# Shaping a nanobody for a bacterial methyltransferase

The target is a bacterial methylphosphotriester-DNA--protein-cysteine S-methyltransferase, possibly a single domain of it.

Target sequence: MIQNERIIDEYYKMLVEKNSKYEGIFFVGVKTTGIFCRPTCPAKKPKKENCEFFQTAKEATLASYRPCKRCQPVNYSPLS

Starting nanobody: QVQLQESGGGLVQPGGSLRLSCAASGRTSSINVMSWFRQAPGKEREFVATANWRNGRTFYADSVQGRFTVSRDNAKNTVYLQMNSLKPEDTAVYYCAINLLESGYYEYDYWGQGTQVTVSS

The predicted pose of the binder on its target:
């Protein structure tokens, strides 16, 4: 889990912008729903205080977040 | 399907306490989180508190931190909201919401009908 506040601020900004250049760079766990997503997930963006950031889907899964069914962060293929 | 039933709402004086309950029935073996929301007239529905069934973590909105406590009873698939030091601004319809392990990003799969909480002198 990413704990550096400058990196957290950067990743939250990229999450809000849905920046595709960050695909595979981070995953967001939403504390209120217990779900983790890709940076470009089409769902509503969470509030910053409800976010935790991970470098890998495996880390997010080990932290008891489940993968989002909308963006499928575990099985994502960029060629889809 | 999952059914949610809130109870415990009512009229209370400022500074008083209420305890809300939300009982889940039906396909409840895959609960991920149960959360409380509230909506006052003319306002958007707002997050109040959440209980994560998988890791036991709880989270609160800033406006209720230190006054409200969420807890759960796994055997009854029930979440509770203990509301202390109630203020007139806590007046709202309180909703229970649940998502399951199969649910989508940011969304709750099922919502209760709501229970009215009124804080007035």
């Amino acid at each position: 889990m990413i704990q550096n506040e400058r990196i957290i601020d950067e990743y939250y900004k990229m999450l809000v912008e849905k920046n595709s250049k960050y695909e595979g760079i981070f995953f967001v766990g939403v504390k209120t729903t217990g779900i983790f997503c890709r940076p470009t997930c089409p769902a509503k963006k969470p509030k910053k205080e409800n976010c935790e950031f991970f470098q890998t889907a495996k880390e997010a899964t080990l932290a008891s977040y489940r993968p989002c069914k909308r963006c499928q962060p575990v099985n994502y293929s960029p060629l889809s | 399907q999952v059914q949610l039933q809130e109870s415990g709402g009512g009229l209370v004086q400022p500074g008083g306490s209420l305890r809300l309950s939300c009982a889940a029935s039906g396909r409840t073996s895959s609960i991920n989180v149960m959360s409380w929301f509230r909506q006052a007239p003319g306002k958007e529905r707002e997050f109040v508190a959440t209980a994560n069934w998988r890791n036991g973590r709880t989270f609160y909105a800033d406006s209720v931190q230190g006054r409200f406590t969420v807890s759960r009873d796994n055997a009854k698939n029930t979440v509770y909201l203990q509301m202390n030091s109630l203020k007139p601004e806590d007046t709202a319809v309180y909703y229970c919401a649940i998502n399951l392990l199969e649910s989508g990003y940011y969304e709750y799969d099922y919502w209760g009908q709501g229970t009215q909480v009124t804080v007035s002198s």

The site combines the target's K31–I35 segment, nearby E49, N50 and E52, and a loop carrying S64, Y65, R66, K69 and R70. All three of the nanobody's binding loops, CDR1 to CDR3, reach it. Numbering is sequential along each chain, with no antibody scheme, and residues belong to the binder unless labelled as the target's.

Every structure and outcome here comes from prediction rather than measurement. Each round mutates the best design so far, called the template, and is compared with it.

## The loops facing the target's T33, S64 and R66

Round 1 introduces L100F and L101V in CDR3, and the result is a predicted improvement in binding. Position 100 keeps its backbone hydrogen bond to target R66, while the shorter V101 only grazes that arginine, against which leucine had packed. Elsewhere, S35 and N55 gain hydrogen bonds to the backbone of target T32 and A63, respectively, and E102 loses its bond to target K69. The benefit may therefore come from a subtle reseating of the binder. This variant becomes the template.

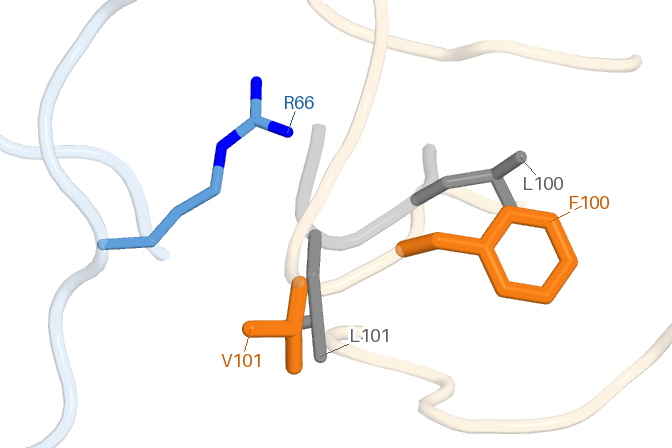
L100F and L101V beside target R66, with old side chains in gray, new ones in orange and target residues in blue. In every panel, a dashed line is a polar contact in that particular model; the description keeps to bonds found in a majority of the models.

When round 2 brings T50P, R54F and V101I into the template, predicted binding is greatly weakened. No reliable binding arrangement emerges. In CDR2, T50 and R54 had hydrogen-bonded to the backbone of target T32 and S64, respectively. Neither proline nor a phenylalanine side chain can donate such a bond, which may contribute.

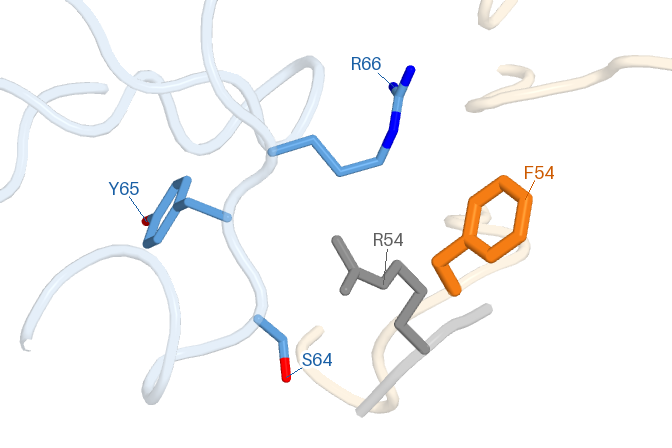
R54F near target S64, Y65 and R66.

In round 3, N32S, V33S and R54V leave the nanobody a far weaker binder in the model. Its position on the target becomes uncertain. In CDR1, N32 had hydrogen-bonded to the backbone of target T33 and G34, and V33 had rested against target T33. Serines may be too short for either job, and R54's bonding group is removed as well.

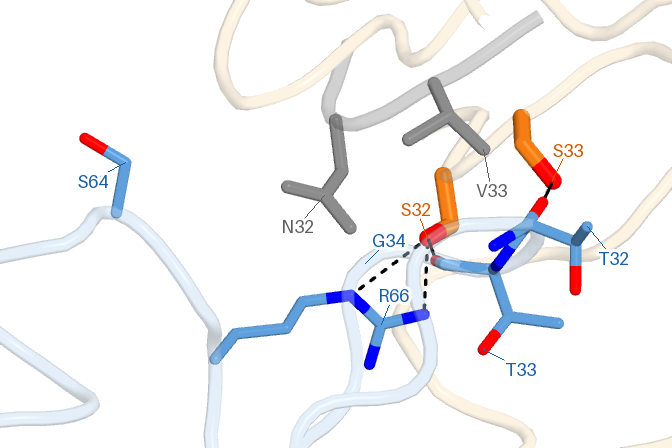
N32S and V33S with target T32, T33, G34, S64 and R66.

Round 4 tests N55S, E102N and Y105S, and the computed verdict is beneficial. S55 gives up the bond to target A63, and N102 makes no lasting contact. Y105 had lain against target R70, whereas S105 hydrogen-bonds through its backbone to target R66. Shedding the ring may let CDR3 settle closer, although the mutations are not tested separately. All three enter the template.

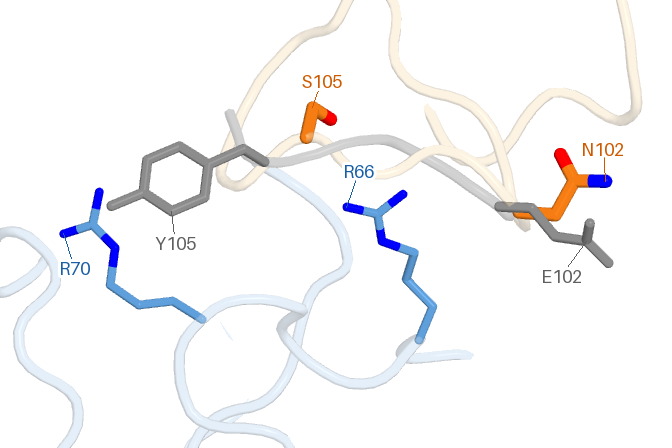
Y105S and E102N near target R66 and R70.

After V33I, R57G, V101L and S103D in round 5, predicted binding deteriorates sharply. The model cannot place the binder with confidence. Glycine removes the salt bridge between R57, in CDR2, and target E52, which is one plausible cause. The variant also enlarges the side chain against target T33 and replaces S103, a hydrogen-bonding partner of target R66.

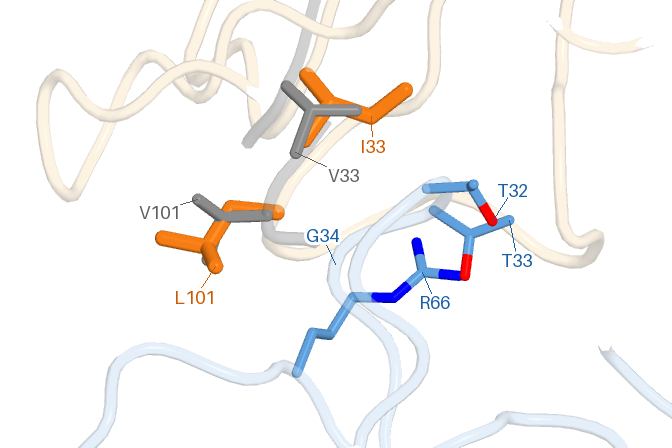
V33I and V101L with target T32, T33, G34 and R66.

Round 6 combines N52S, F59Q, V101Y and Y106Q, a set predicted to weaken the interaction. Q59 and Q106 still lie against target K31 and R70, respectively, and Y101 adds packing on target R66. However, S52 loses asparagine's light touch on target G34 and S64, and R54 lets go of target S64. Glutamine may also cover the long stems of lysine and arginine less well than an aromatic ring.

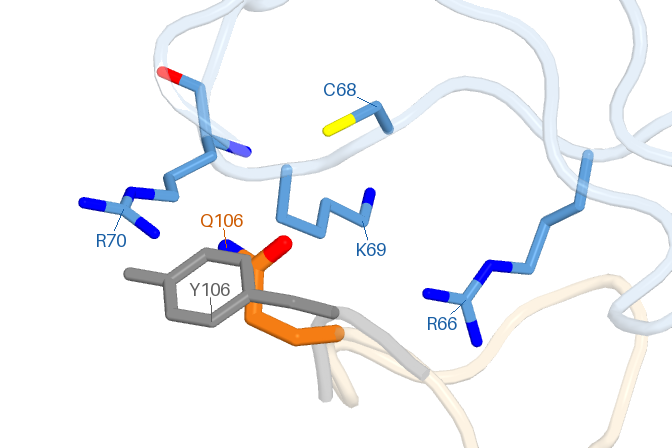
Y106Q among target R66, C68, K69 and R70.

## Around the target's paired threonines

Introduce T50S, R54K and Y108E, as round 7 does, and modelled binding declines. The binder shifts, and S50 bonds to the backbone of target K31 instead of T32. K54 loses target S64 and sits near the like charge of target R66. In CDR3, E108 still bonds to target T32, but N99 loses its bond to target T33, and F100 and S103 lose their backbone bonds to target R66. New CDR2 contacts with target A63 and S64 apparently do not compensate.

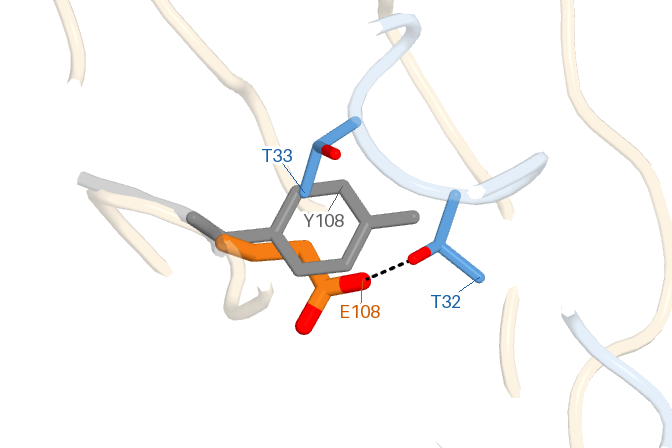
Y108E by target T32 and T33, with the old binder laid onto the new pose.

With V33A, F100L and V101L in round 8, predicted binding is weakened. A33 merely brushes the threonines, and L100 no longer holds target R66, although L101 packs there and bonds to target K69. The binder moves, gaining some contacts but losing hydrogen bonds from N32, S35 and R54. Valine's bulk at position 33 may help keep it seated.

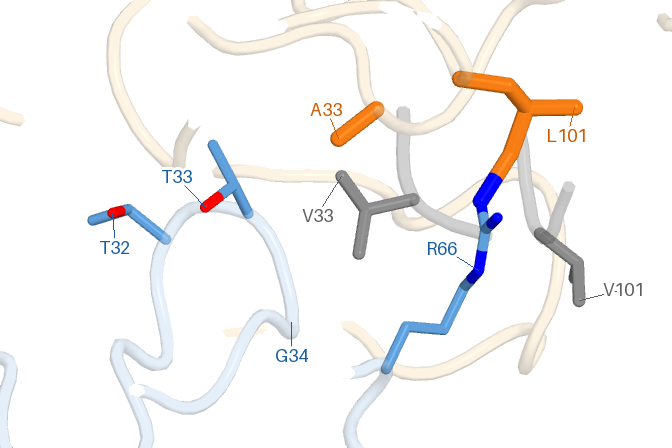
V33A and V101L with target T32, T33, G34 and R66.

Round 9's N99T and S105Y make for a much weaker predicted binder. No dependable pose is found. N99, at the base of CDR3, had hydrogen-bonded to the backbone of target T33, which the shorter, branched threonine may not reach. The serine that bonded to target R66 is replaced too.

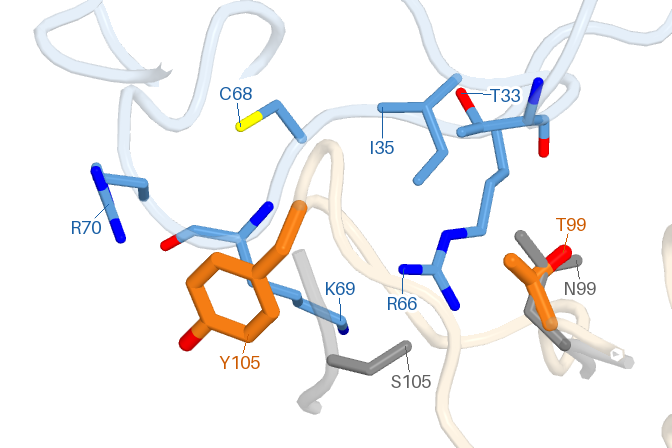
S105Y and N99T laid onto the template's pose, near target T33, R66, K69 and R70.

## CDR3 along the target's basic loop

The round 10 variant, F59Y with S105Y, is predicted to be detrimental. Y59 packs against target K31 as phenylalanine did. Y105 rests on target K69 and R70, but the backbone bonds from positions 103 and 105 to target R66 disappear, suggesting that the ring displaces the loop. Since a pose survives here with Y105, N99T probably contributed to the larger loss in round 9.

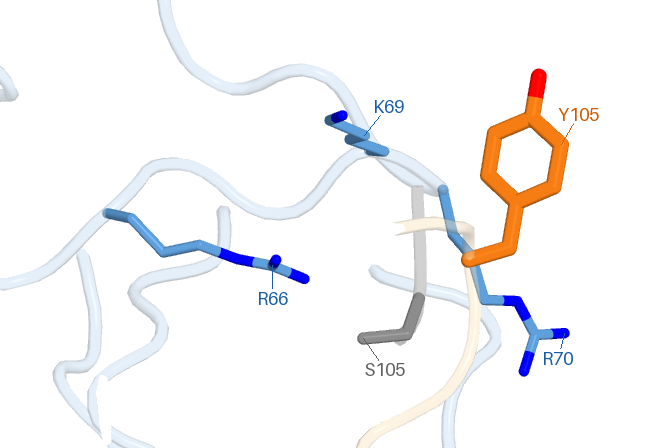
S105Y beside target R66, K69 and R70.

Following V101P, S105V and Y106K in round 11, computed binding deteriorates. P101 skims target R66, as valine did. V105 exchanges a backbone bond to target R66 for packing on target R70, while K106 leaves that second arginine and only brushes the first. The lost bond and lost aromatic contact are both plausible costs.

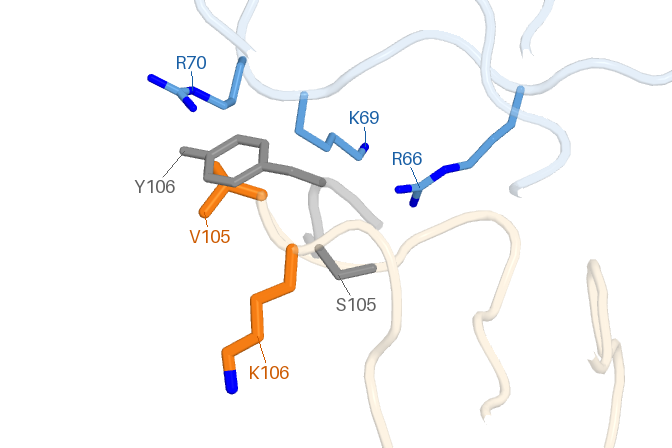
Y106K and S105V with target R66, K69 and R70.

Round 12 brings together R54Q, V101L, S103G and S105R, which are predicted to strengthen the interaction. Q54 and L101 touch the target only lightly, so R54's bond to target S64 is dispensable in this setting. G103 now hydrogen-bonds through its backbone to target K69, and neighbouring G104 does so to target R66. R105 packs against target R70 despite their shared charge, as the flat ends of arginines can. Consecutive glycines plausibly let the loop adopt a better-fitting turn. This design becomes the template.

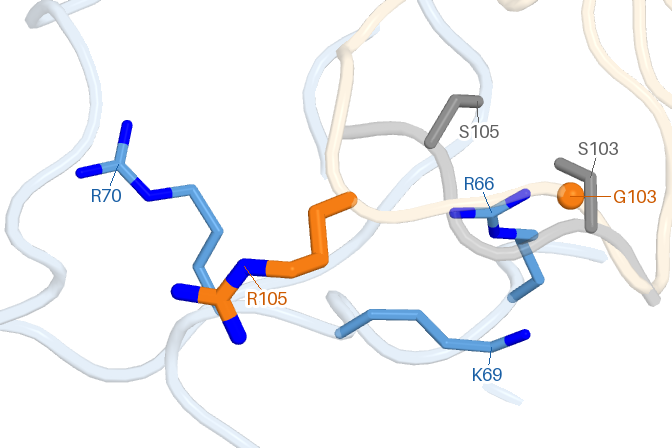
S105R and S103G along target R66, K69 and R70.

Add N99D and R105Y in round 13, and predicted binding falls steeply. D99 forms a salt bridge with target R66 in place of the bond to target T33, since a charged aspartate lacks asparagine's hydrogen-bond donor. Y105 still packs on target R70, but G104 loses target R66. The new charge pair appears a poor exchange for those bonds.

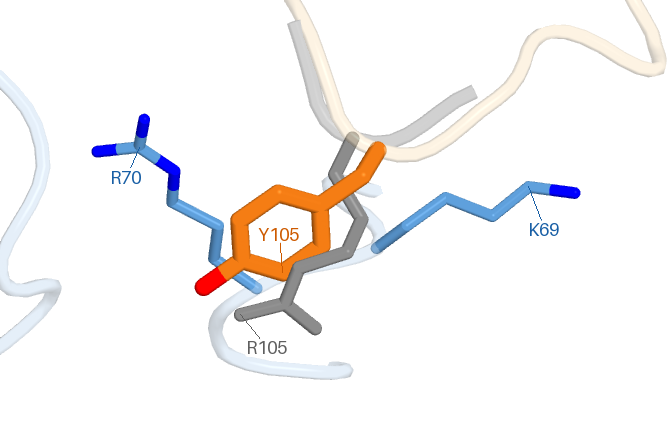
R105Y next to target K69 and R70.

## The CDR1 and CDR2 contacts and the CDR3 turn

When N32I, F59I and R105D enter in round 14, modelled binding is severely weakened. The binder has no convincing placement. Isoleucine cannot reproduce N32's side-chain hydrogen bonds to target T33 and G34. The side chains that packed on target K31 and R70 also change, so the cause may be shared.

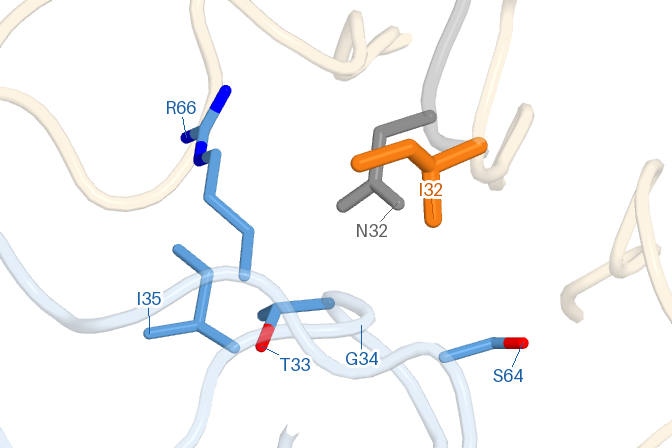
N32I near target T33, G34, I35, S64 and R66.

In round 15, N52T and G104D leave a far weaker binder by prediction. Neither new residue keeps a steady contact. The bond from position 104 to target R66 is lost, G103 releases target K69, and R105 leaves target R70. Glycine allows backbone angles that other residues resist, so replacing it may distort the whole turn.

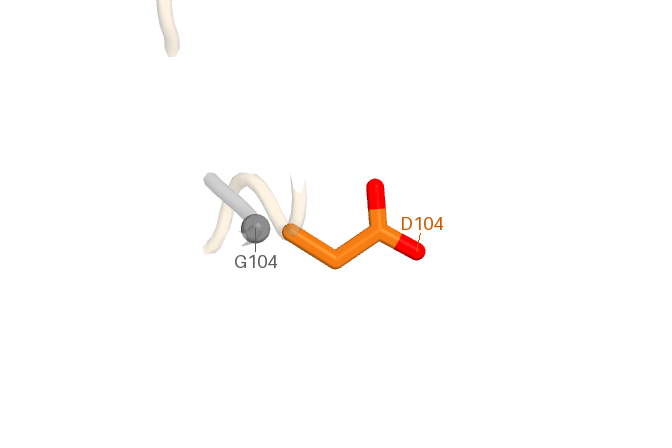
G104D, with no target residue close enough to be drawn.

For round 16's N32D, F59Y and R105K, the computed verdict is strongly detrimental. The complex cannot be modelled with confidence. F59Y was compatible with a pose in round 10, which points toward the other mutations. Aspartate matches N32's shape without its donor group, and lysine keeps R105's charge without its flat end.

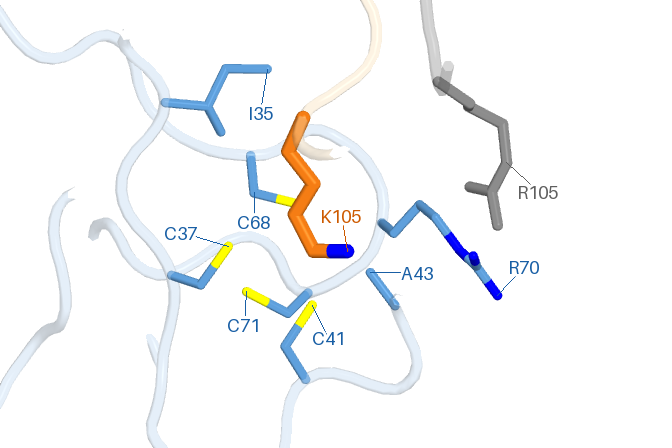
R105K laid onto the template's pose, near target I35, A43, C68 and R70.

With R57I, N99M, L101E and G104N in round 17, expected binding deteriorates greatly. No trustworthy pose remains. The variant removes the salt bridge to target E52, the amide that bonded to target T33 and the glycine facing target R66. Any of these could matter.

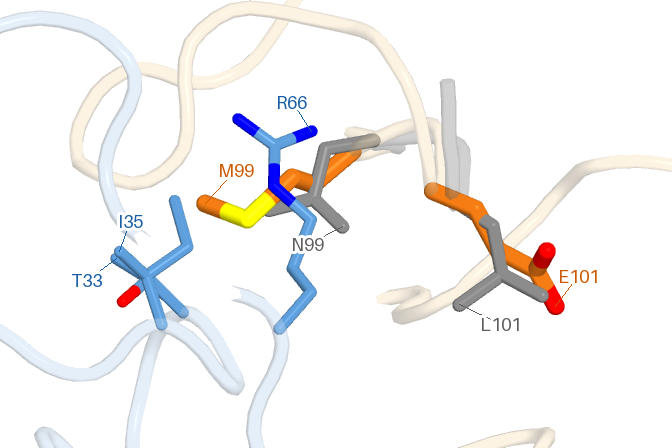
N99M and L101E laid onto the template's pose, with target T33, I35 and R66.

Round 18 combines N32Y, T50I, N52V and R105N, and the prediction is a much weaker interaction. Again the binder's position is unresolved. Isoleucine lacks the hydroxyl with which T50 bonded to target T32, and tyrosine may be too large for N32's place beside target T33 and G34.

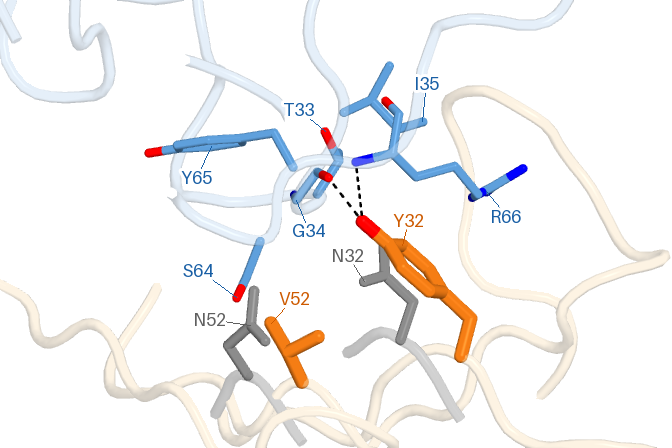
N32Y and N52V among target T33, G34, I35, S64, Y65 and R66.

Introduce G103F and G104L in round 19, and predicted binding drops sharply. L104 and L101 pack against target R66, but F103 finds no stable partner. The backbone bonds from positions 100, 103 and 104 vanish, along with R105's contact with target R70. Bulky side chains seem to prevent the close approach that the glycines allowed.

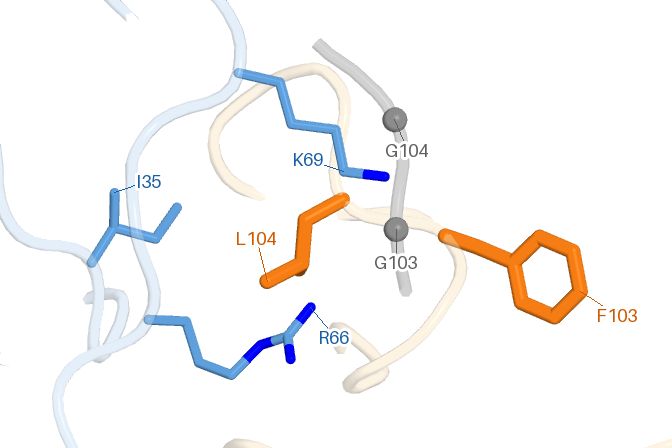
G104L and G103F near target I35, R66 and K69.

## The resulting interface

The best design is that of round 12, which differs from the start by R54Q, N55S, L100F, E102N, S103G and Y105R, with position 101 back to leucine. It is predicted to bind far better than the starting nanobody, although confidence in its modelled interface is only moderate.

Final sequence: QVQLQESGGGLVQPGGSLRLSCAASGRTSSINVMSWFRQAPGKEREFVATANWQSGRTFYADSVQGRFTVSRDNAKNTVYLQMNSLKPEDTAVYYCAINFLNGGRYEYDYWGQGTQVTVSS

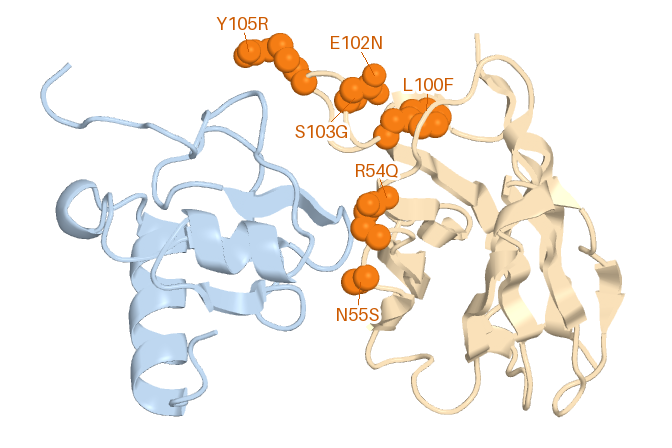
The final complex, with the target in pale blue, the binder in pale orange and side chains that differ from the start as orange spheres.

Because the mutations came in groups, preferences at single positions are inferences. The predictions favor a binder that hydrogen-bonds to the backbone of target T32–G34, using asparagine amides at positions 32 and 99 and hydroxyls from S35, T50 and Y108. Around these, V33 and framework F47 pack against the threonines, F59 covers target K31, and R57 supplies a positive charge for target E52.

At the target's basic loop, the predictions favor backbone hydrogen bonds to R66 and K69, made by F100 and the glycines at 103 and 104, with R105 lying against target R70. They argue against replacing N32, N99 or R57, filling the glycine turn with side chains, or restoring tyrosine at 105. Acidic residues are no shortcut to this positive surface either: every variant that introduced one was predicted to bind less well, even when it formed a new salt bridge.